The target was killer cell lectin-like receptor subfamily G member 1, an inhibitory receptor found on T cells and natural killer cells. The binder was an antibody Fv, a heavy and a light variable domain. Whether any version binds in reality is unknown: structures, gains, losses and ties were all computed, not measured. Residues are numbered sequentially along each chain shown, not by an antibody scheme.

Target sequence: MGYDGRCYYFSNGTRNWNESLEFCSSLDASLVIIKTKSDLEIINRYKEHFYYWIGLAKGAEGWRWVDGSPFTNDIITLENEAPNLNCGYLNTEKIVTIACESLRRWICIRDVNPTFGPSRAAS

Starting design, heavy and light chains: VH: DVQLVESGGGLVQPGGSRKLSCAASGFTFSKHYMHWVRQAPEKGLEWVAYIFMSDKFKYYADTVKGRFTISRDNPKNTLFLQMTSLRSEDTAMYYCARENIGGMIMDEYLDVWGAGTTVTVSS VL: DIQLTQSPASLAVSLGQRVTISCRASESFYDEGDNELQWYQQKPGQPPKLLIYATSNLASGVPARFSGSGSGTDFSLNIHPVEEDDIAMYFCQQIHGHTWTFGGGTKLEIK

The two are predicted to dock like this:
Amino acid sequence: MGYDGRCYYFSNGTRNWNESLEFCSSLDASLVIIKTKSDLEIINRYKEHFYYWIGLAKGAEGWRWVDGSPFTNDIITLENEAPNLNCGYLNTEKIVTIACESLRRWICIRDVNPTFGPSRAAS
Amino acid sequence: DVQLVESGGGLVQPGGSRKLSCAASGFTFSKHYMHWVRQAPEKGLEWVAYIFMSDKFKYYADTVKGRFTISRDNPKNTLFLQMTSLRSEDTAMYYCARENIGGMIMDEYLDVWGAGTTVTVSS
Amino acid sequence: DIQLTQSPASLAVSLGQRVTISCRASESFYDEGDNELQWYQQKPGQPPKLLIYATSNLASGVPARFSGSGSGTDFSLNIHPVEEDDIAMYFCQQIHGHTWTFGGGTKLEIK
């Protein structure tokens, strides 16, 4: 399923956060990262009423996406922050923090060969 | 047509070892997660292990963890189960099973099964 | 550990009747209705065959007289009308983390 050179995959099974990240990496993917309002709109179109792990976890430097970029409240907000709630899942409107050992559905994202990326001149 | 053919079963002394093979044909083996499932005589199904598209990610039922090793040779379209420290409760028909390829909705199920090979652990 | 309990363990029915086989998960660790469930059919002397995936979706080639439903911890397989070809063991199955769990099975016979 491709949008802007990215494929989204929605699980029907459940795993903890680390197991979900590992599953995505086996597909050359990662847990989904939400950087733009368009990302969120695509996810909300297909996730129905289920809640999904996303690639957001709290480390020593605060909340970071799995690509290392810091979380900001520009697009979506965190709910229910507390000690030991170090992983994020997406509900209908917000990211909810919860224990990383919890089992949830997850969303992978994989970059495909860009259909909109630079083309080779020799083509 | 799609086919899975198990081999390598037989009679084994307790404490012994045996390696099962599963030959796959009619599909792109390297794109599928693969499973072993066993069935003791006149009993139900018990999941044993599965392996992702490469040897990097492998998972086992608690009943066999530490004794059995799943592996695959993608160029040869072959799945393996190395069994060691065999016990009488390992006596079963062993099935090779193919996991489906997920689309945007990643359903996980076993869509193709082999006919099985019997391992009997008896003194 | 999640266990899947099937009921009944066995039953015999007349041709044309309705059969309902139940599968109950021992616990739900998650939001209600989050885990999907599979059904497999195993005819005498044959390997298992996928019947229903994701609770209610018929596998390719499975006749419409089979149907599945359920959510949370309670799931059902329905067969109506029952035919001679349906003599088999039926197994439910779920995934929790990396663990695949099967129910104990239900044997269906025709009177």
């Amino acid at each position: 399923m491709g949008y802007d050179g990215r494929c989204y995959y929605f699980s029907n099974g459940t795993r903890n956060w680390n197991e979900s990240l590992e599953f995505c990496s086996s597909l050359d993917a990662s847990l989904v990262i939400i950087k733009t309002k368009s990302d969120l709109e695509i996810i909300n179109r297909y996730k129905e009423h289920f809640y999904y792990w996303i690639g957001l976890a709290k480390g020593a430097e605060g909340w970071r996406w799995v690509d290392g970029s810091p979380f900001t409240n520009d697009i979506i907000t965190l709910e229910n922050e507390a000690p030991n709630l170090n992983c994020g899942y997406l509900n209908t409107e917000k990211i909810v923090t919860i224990a990383c050992e919890s089992l949830r559905r997850w969303i992978c994202i994989r970059d495909v060969n860009p259909t909109f990326g630079p083309s080779r001149a020799a083509s | 047509d799609v086919q899975l053919v198990e081999s390598g079963g037989g009679l084994v002394q307790p404490g012994g070892s045996r390696k099962l093979s599963c030959a796959a044909s009619g599909f792109t083996f390297s794109k599928h997660y693969m499973h072993w499932v066993r069935q003791a005589p006149e009993k139900g199904l018990e999941w044993v292990a599965y392996i992702f598209m490469s040897d990097k990610f492998k998972y086992y039922a608690d009943t066999v963890k530490g004794r059995f090793t799943i592996s695959r040779d993608n160029p040869k379209n072959t799945l393996f189960l190395q069994m060691t420290s065999l016990r009488s409760e390992d006596t079963a028909m062993y099935y090779c099973a193919r996991e489906n390829i997920g689309g945007m909705i990643m359903d996980e199920y076993l869509d193709v099964w082999g006919a099985g090979t019997t391992v009997t652990v008896s003194s | 550990d999640i266990q899947l309990t099937q009921s009944p363990a066995s039953l015999a029915v007349s041709l044309g009747q309705r059969v309902t086989i139940s599968c109950r998960a021992s616990e739900s660790f998650y939001d209600e209705g989050d885990n999907e469930l599979q059904w497999y059919q195993q005819k005498p002397g044959q390997p298992p065959k996928l019947l229903i995936y994701a609770t209610s979706n018929l596998a390719s080639g499975v006749p419409a007289r089979f149907s599945g439903s359920g959510s949370g911890t309670d799931f059902s397989l329905n067969i109506h009308p029952v035919e001679e070809d349906d003599i088999a063991m039926y197994f439910c199955q779920q995934i929790h983390g990396h663990t695949w769990t099967f129910g104990g099975g239900t044997k269906l016979e025709i009177k």

In its modelled pose, the starting design leaned mostly on its heavy chain. In CDR-H1, heavy Tyr33 packed on target Phe23 and hydrogen-bonded to Ser26. In CDR-H2, heavy Tyr50 hydrogen-bonded to target Arg15, while Phe52, Met53 and Phe57 lay against Phe23, Ser26, Leu27 and Glu22. In CDR-H3, heavy Met104 and Met106 covered a largely nonpolar patch including target Met1, Tyr9, Phe10 and Trp106, and heavy Glu108 formed a salt bridge with Arg15. The light chain added a few contacts around target Asn12, Thr14 and Arg105.

## Variant 1: heavy position 57

This variant placed histidine in place of heavy Phe57, in CDR-H2. It came out behind the starting design in the prediction and was set aside. Phe57 had packed on target Glu22; the model found no reliable placement for His57, so its new contacts cannot be read. Histidine is smaller and more polar than phenylalanine, which may have weakened the packing.

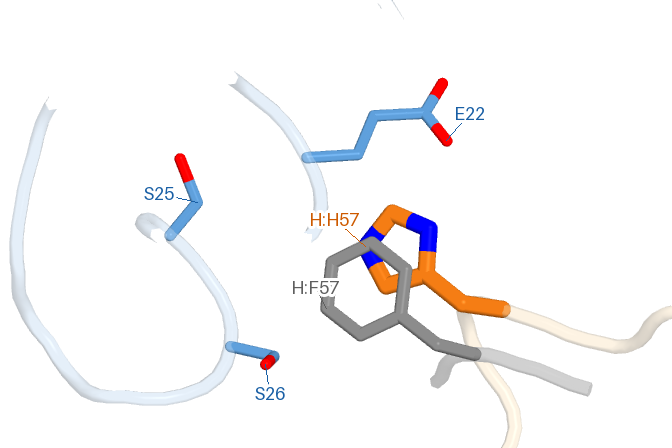
Close-up of histidine in place of heavy Phe57, with the old side chain gray, the new one orange and target residues Glu22, Ser25 and Ser26 blue. Each close-up shows one of several predicted models, with close polar atoms joined by dashes; the text goes by what most predictions agree on, which may be fewer bonds.

## Variant 2: light position 31

Next came glutamate in place of light Asp31, in CDR-L1. Predicted affinity was essentially unchanged, and the substitution was not kept. Asp31 had only grazed target Tyr51, and Glu31 made no lasting contact. Both side chains carry a negative charge, so a near tie is unsurprising at the edge of the interface.

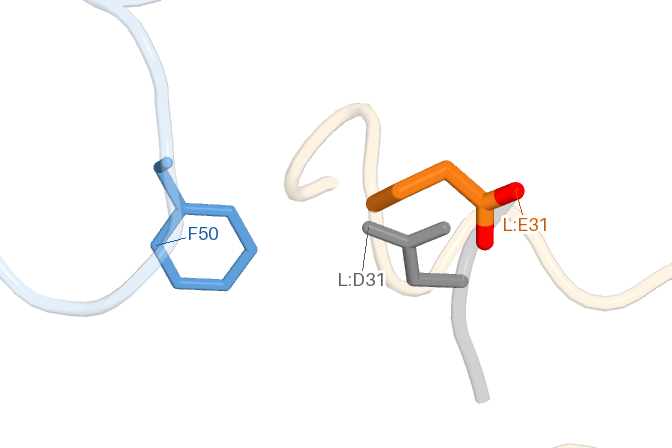
Close-up of glutamate in place of light Asp31, the old binder laid onto the new pose, with target residue Phe50 drawn.

## Variant 3: heavy position 33

Here phenylalanine stood in place of heavy Tyr33, in CDR-H1. The variant was superior by the score and became the best design so far. Tyr33 had packed on target Phe23 and hydrogen-bonded to Ser26. Phe33 gave up that hydrogen bond but packed on both Phe23 and Leu27, and heavy Glu108 now also lay against Phe23. The likely reason is that a purely nonpolar ring suits these two nonpolar neighbors.

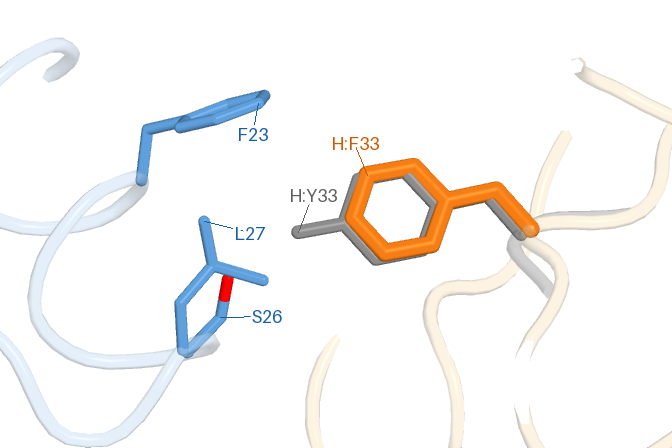
Close-up of phenylalanine in place of heavy Tyr33, with target residues Phe23, Ser26 and Leu27 drawn.

## Variant 4: heavy position 52 and light position 32

Two substitutions were made together: tyrosine in place of heavy Phe52, in CDR-H2, and glycine in place of light Glu32, in CDR-L1. The pair scored level with the best design so far and was not carried forward. Tyr52 kept Phe52's packing on target Phe23 and Ser26 and added a hydrogen bond to Arg15. Gly32 replaced Glu32's faint contacts with Tyr51 and Arg104 with a backbone hydrogen bond to His49. Elsewhere, heavy Glu108 lost its packing on Phe23, light Asp31 its salt bridge with Arg104, and light Gly97 its backbone hydrogen bond to Arg15. These losses may have offset the gains.

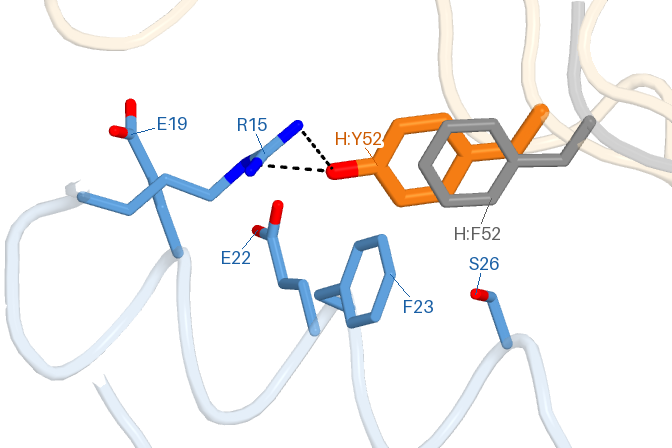
Close-up of tyrosine in place of heavy Phe52, with target residues Arg15, Glu19, Glu22, Phe23 and Ser26 drawn.

## Variant 5: light position 34

Asparagine in place of light Asp34, in CDR-L1, was inferior by the score, so Asp34 stayed. The backbone of Asp34 had hydrogen-bonded to target Arg105. With Asn34, that bond gave way to a backbone-to-backbone hydrogen bond with Asn12, plus packing on the same residue. Losing a negative charge near a positively charged arginine may have cost something, though the contacts alone do not prove it.

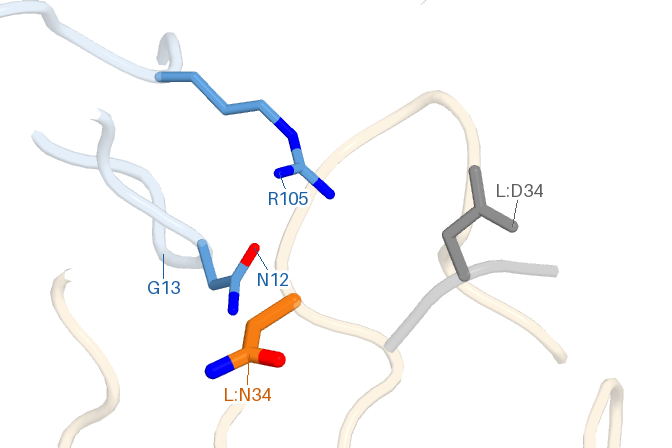
Close-up of asparagine in place of light Asp34, the old binder laid onto the new pose, with target residues Asn12, Gly13 and Arg105 drawn.

## Variant 6: heavy position 52 alone

Tyrosine in place of heavy Phe52 was then tested by itself. Its predicted affinity was about equal to that of the best design so far, which remained unchanged. As in the paired variant, Tyr52 packed on target Phe23 and Ser26 and gained a hydrogen bond to Arg15. Again there were losses elsewhere: heavy Glu108 against Phe23, light Glu36 against Asn12, and light Gly97's backbone hydrogen bond to Arg15. The new polar contact seems to have been balanced by these.

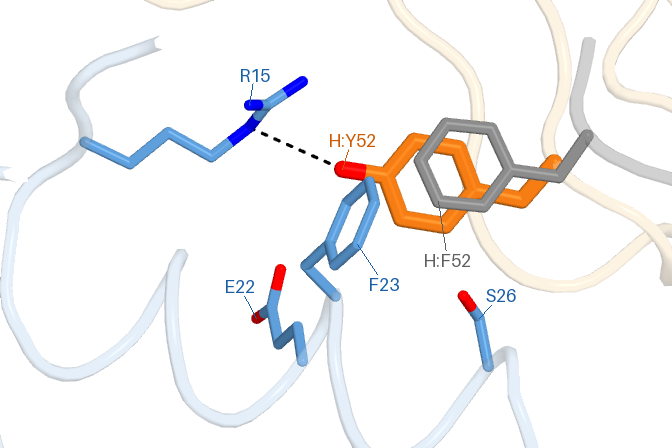
Close-up of tyrosine in place of heavy Phe52, with target residues Arg15, Glu22, Phe23 and Ser26 drawn.

## Variant 7: heavy position 58

With isoleucine in place of heavy Lys58, in CDR-H2, predicted affinity fell, and the lysine was retained. Neither side chain held a lasting contact with the target. Around them, heavy Lys31 gained a salt bridge with target Asp28, while heavy Tyr59 lost its hydrogen bond to Glu22; the packing of heavy Phe52, Met53 and Phe57 was also rearranged. These mixed changes do not clearly explain the drop.

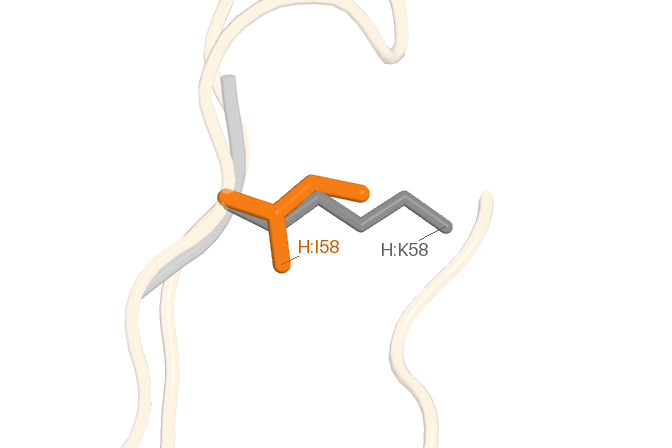
Close-up of isoleucine in place of heavy Lys58, the old binder laid onto the new pose, with no target residue close enough to be drawn.

## Variant 8: heavy position 103 and light position 30

This variant combined leucine in place of heavy Gly103, in CDR-H3, with leucine in place of light Tyr30, in CDR-L1. It came out far behind in the prediction and was dropped. Gly103 had lightly touched target Met1 and Tyr9, and Tyr30 had brushed target Leu103. Neither leucine could be placed with confidence. Added bulk at the glycine may have been hard to fit, but the pair was never separated, so the blame cannot be assigned.

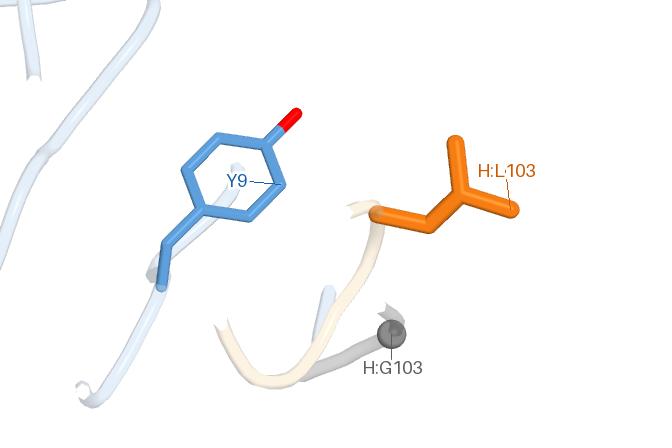
Close-up of leucine in place of heavy Gly103, with target residue Tyr9 drawn.

## Variant 9: heavy position 99 and light position 34

Histidine in place of heavy Glu99, in CDR-H3, was joined by asparagine in place of light Asp34. Together they were superior by the score, and both were carried forward in the new best design so far. The binder shifted on the target. Neither Glu99 nor His99 held a lasting contact, and Asn34 only skimmed target Asn12 and Gly13. After the shift, heavy Lys31 formed a salt bridge with Asp28 and a hydrogen bond to the backbone of Ser25, and heavy Phe52 moved from Phe23 and Ser26 to Arg15. Heavy Phe57 left Ser26. Asn34 alone had done worse on the same background, so the gain depended on His99, either by itself or in combination. The new contacts of Lys31 may account for part of it.

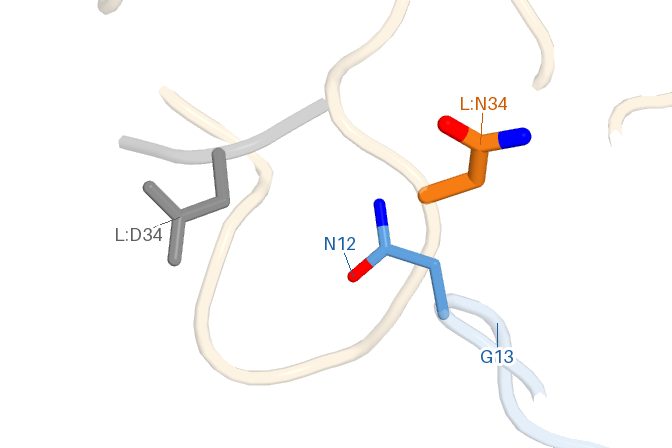
Close-up of asparagine in place of light Asp34, the old binder laid onto the new pose, with target residues Asn12 and Gly13 drawn.

## Variant 10: heavy position 108

Valine in place of heavy Glu108, in CDR-H3, made predicted affinity fall sharply, and the glutamate was kept. Glu108 had formed a salt bridge with target Arg15 and packed on Phe23. Val108 had no dependable modelled position. Valine carries no charge and cannot replace the salt bridge, which probably explains much of the loss.

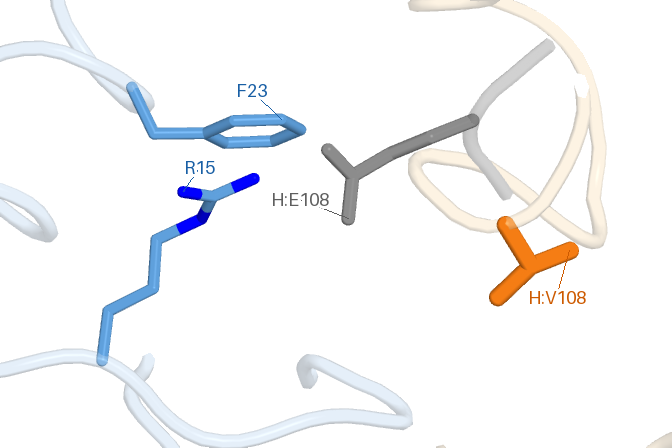
Close-up of valine in place of heavy Glu108, with target residues Arg15 and Phe23 drawn.

## Variant 11: heavy positions 33 and 52

Asparagine in place of heavy Phe33 was paired with arginine in place of heavy Phe52. The variant was far inferior by the score, and neither substitution survived. Phe33 had packed on target Phe23 and Ser26, and Phe52 on Arg15, Glu19 and Glu22. Neither replacement settled into a trustworthy pose. Two aromatic rings were lost at once, a plausible cause, but the individual contributions remain unknown.

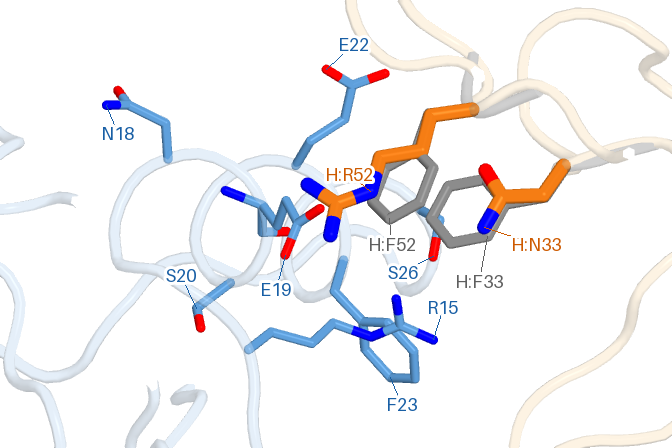
Close-up of arginine in place of heavy Phe52 and asparagine in place of heavy Phe33, the variant laid onto the earlier design's pose, with target residues Arg15, Asn18, Glu19, Ser20, Glu22, Phe23 and Ser26 drawn.

## Variant 12: heavy position 102

Arginine in place of heavy Gly102, in CDR-H3, left predicted affinity about where it was, and the glycine stayed. Neither residue held a lasting contact with the target. That fits a neutral result: even a large, charged side chain seems to have been tolerated here.

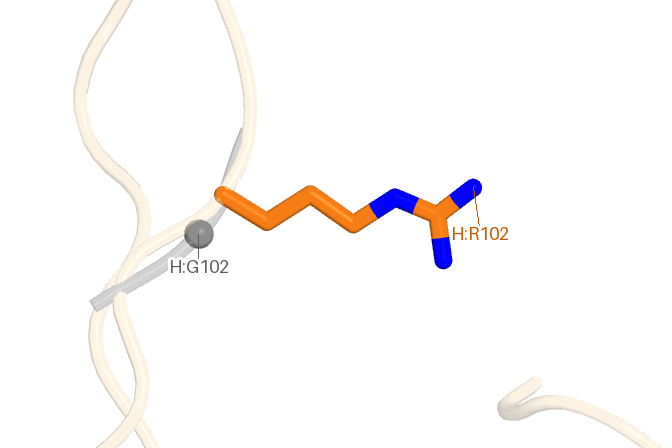
Close-up of arginine in place of heavy Gly102, with no target residue close enough to be drawn.

## Variant 13: heavy position 106

Leucine in place of heavy Met106, in CDR-H3, matched the best design so far in the prediction but did not displace it. Met106 had packed on target Tyr9, Phe10, Ser11, Phe23, Leu27, Trp106 and Cys108. Leu106 kept Tyr9, Ser11, Phe23 and Trp106. Both side chains are nonpolar and similar in size, which may be why the smaller set of contacts was enough.

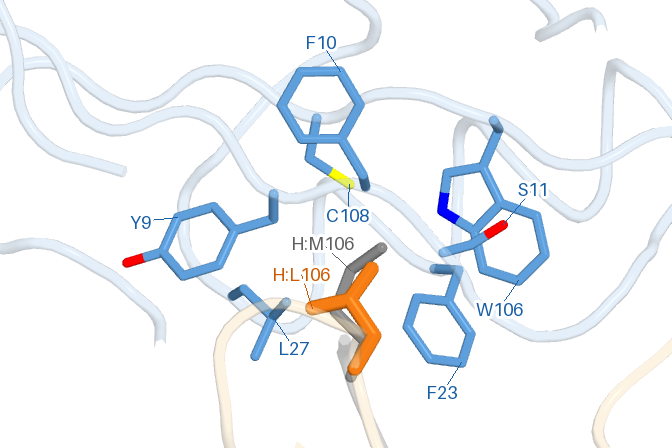
Close-up of leucine in place of heavy Met106, with target residues Tyr9, Phe10, Ser11, Phe23, Leu27, Trp106 and Cys108 drawn.

## Variant 14: heavy position 52, histidine

Histidine in place of heavy Phe52 came out far behind in the prediction, so Phe52 remained. His52 hydrogen-bonded to target Arg15 and Glu22 and still packed on Glu19. Yet the backbones of heavy Met53 and Ser54 lost their hydrogen bonds to Glu22, and that of light Glu32 lost its bond to Thr14; light Gly33 gained one to Arg105. The smaller ring's own polar contacts apparently did not make up for the disturbance around it.

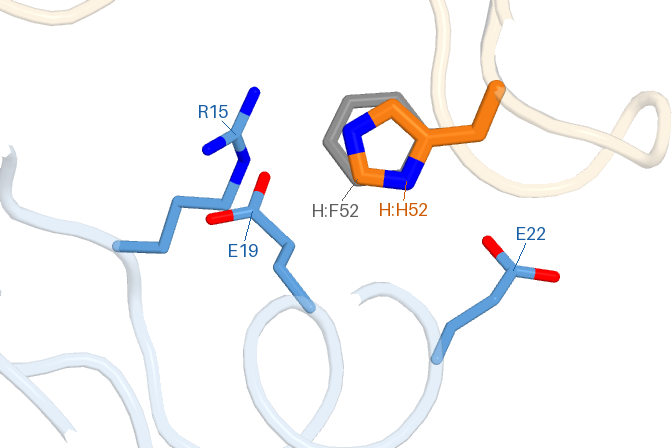
Close-up of histidine in place of heavy Phe52, with target residues Arg15, Glu19 and Glu22 drawn.

## Variant 15: heavy position 52, tyrosine

Tyrosine in place of heavy Phe52 returned, now in the shifted pose. This time it came out ahead in the prediction and became the best design so far. Phe52 had packed on target Arg15, Glu19 and Glu22. Tyr52 still packed on both glutamates and gained a hydrogen bond to Arg15. Tyrosine joins a large aromatic ring to a polar hydroxyl, a combination that seems to suit these charged neighbors, with no losses recorded elsewhere in this pose.

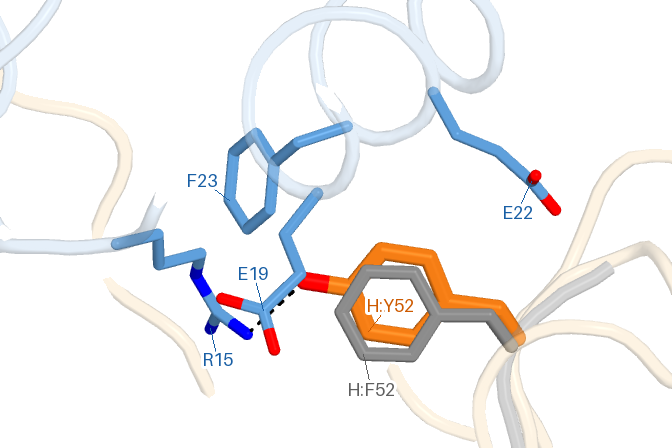
Close-up of tyrosine in place of heavy Phe52, with target residues Arg15, Glu19, Glu22 and Phe23 drawn.

## Variant 16: heavy positions 54 and 57

Proline in place of heavy Ser54 was combined with leucine in place of heavy Phe57, both in CDR-H2. Predicted affinity fell steeply, and neither was kept. Ser54 had hydrogen-bonded to target Glu22 through both side chain and backbone; Pro54 held no lasting contact. Phe57 had packed on Asn18, Glu19 and Glu22, whereas Leu57 reached only Glu22. Heavy Tyr52 also lost its hydrogen bond to Arg15. Proline lacks serine's hydroxyl and leucine lacks an aromatic ring, so either could have contributed.

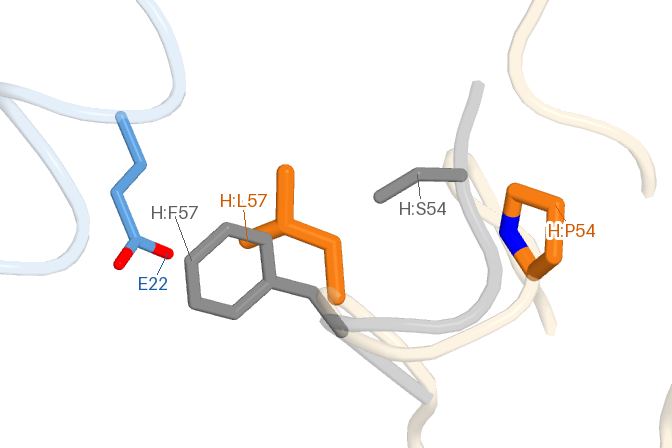
Close-up of leucine in place of heavy Phe57 and proline in place of heavy Ser54, the old binder laid onto the new pose, with target residue Glu22 drawn.

## The final design

The overall best was the design reached with Tyr52. It carried heavy Phe33, Tyr52 and His99 and light Asn34, and it came out far ahead of the starting design in the prediction. Its modelled interface was confident throughout.

Final design, heavy and light chains: VH: DVQLVESGGGLVQPGGSRKLSCAASGFTFSKHFMHWVRQAPEKGLEWVAYIYMSDKFKYYADTVKGRFTISRDNPKNTLFLQMTSLRSEDTAMYYCARHNIGGMIMDEYLDVWGAGTTVTVSS VL: DIQLTQSPASLAVSLGQRVTISCRASESFYDEGNNELQWYQQKPGQPPKLLIYATSNLASGVPARFSGSGSGTDFSLNIHPVEEDDIAMYFCQQIHGHTWTFGGGTKLEIK

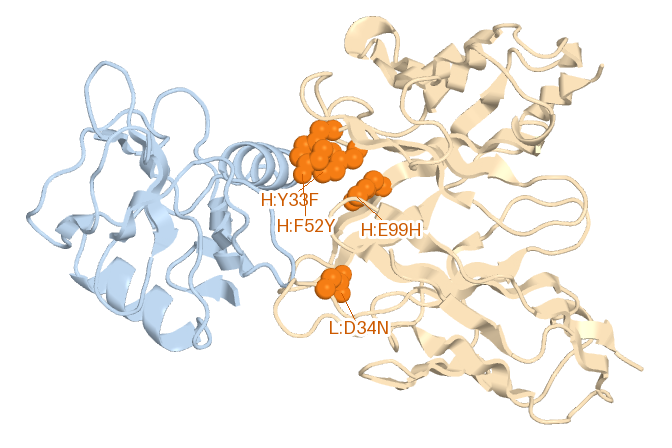
The whole final complex, with the target pale blue, the binder pale orange and the side chains that differ from the start shown as orange spheres.

## What this target wants from a binder

The predictions favor a heavy chain that carries most of the interface. Heavy position 33 favored a nonpolar aromatic, phenylalanine, against target Phe23. Position 106 favored a mid-sized nonpolar side chain, with methionine and leucine about equal, over the patch around Tyr9 and Trp106. Position 108 needed a negative charge facing Arg15; valine there was heavily penalized.

Position 52 favored tyrosine, but only once the pose had shifted; before that it merely equaled phenylalanine. Histidine did badly there, and arginine failed alongside Asn33. Position 57 favored phenylalanine: histidine was worse alone, and leucine fared badly together with Pro54. Serine at 54 looks worth keeping for its bonds to Glu22, though it was only tested in that pair.

Light Asn34 helped only in company with heavy His99. It is best to avoid isoleucine at heavy 58, and to be wary of leucine at heavy 103 and light 30, which were tried only together. Heavy Lys31, with its modelled salt bridge to target Asp28, also looks useful, but no variant tested it.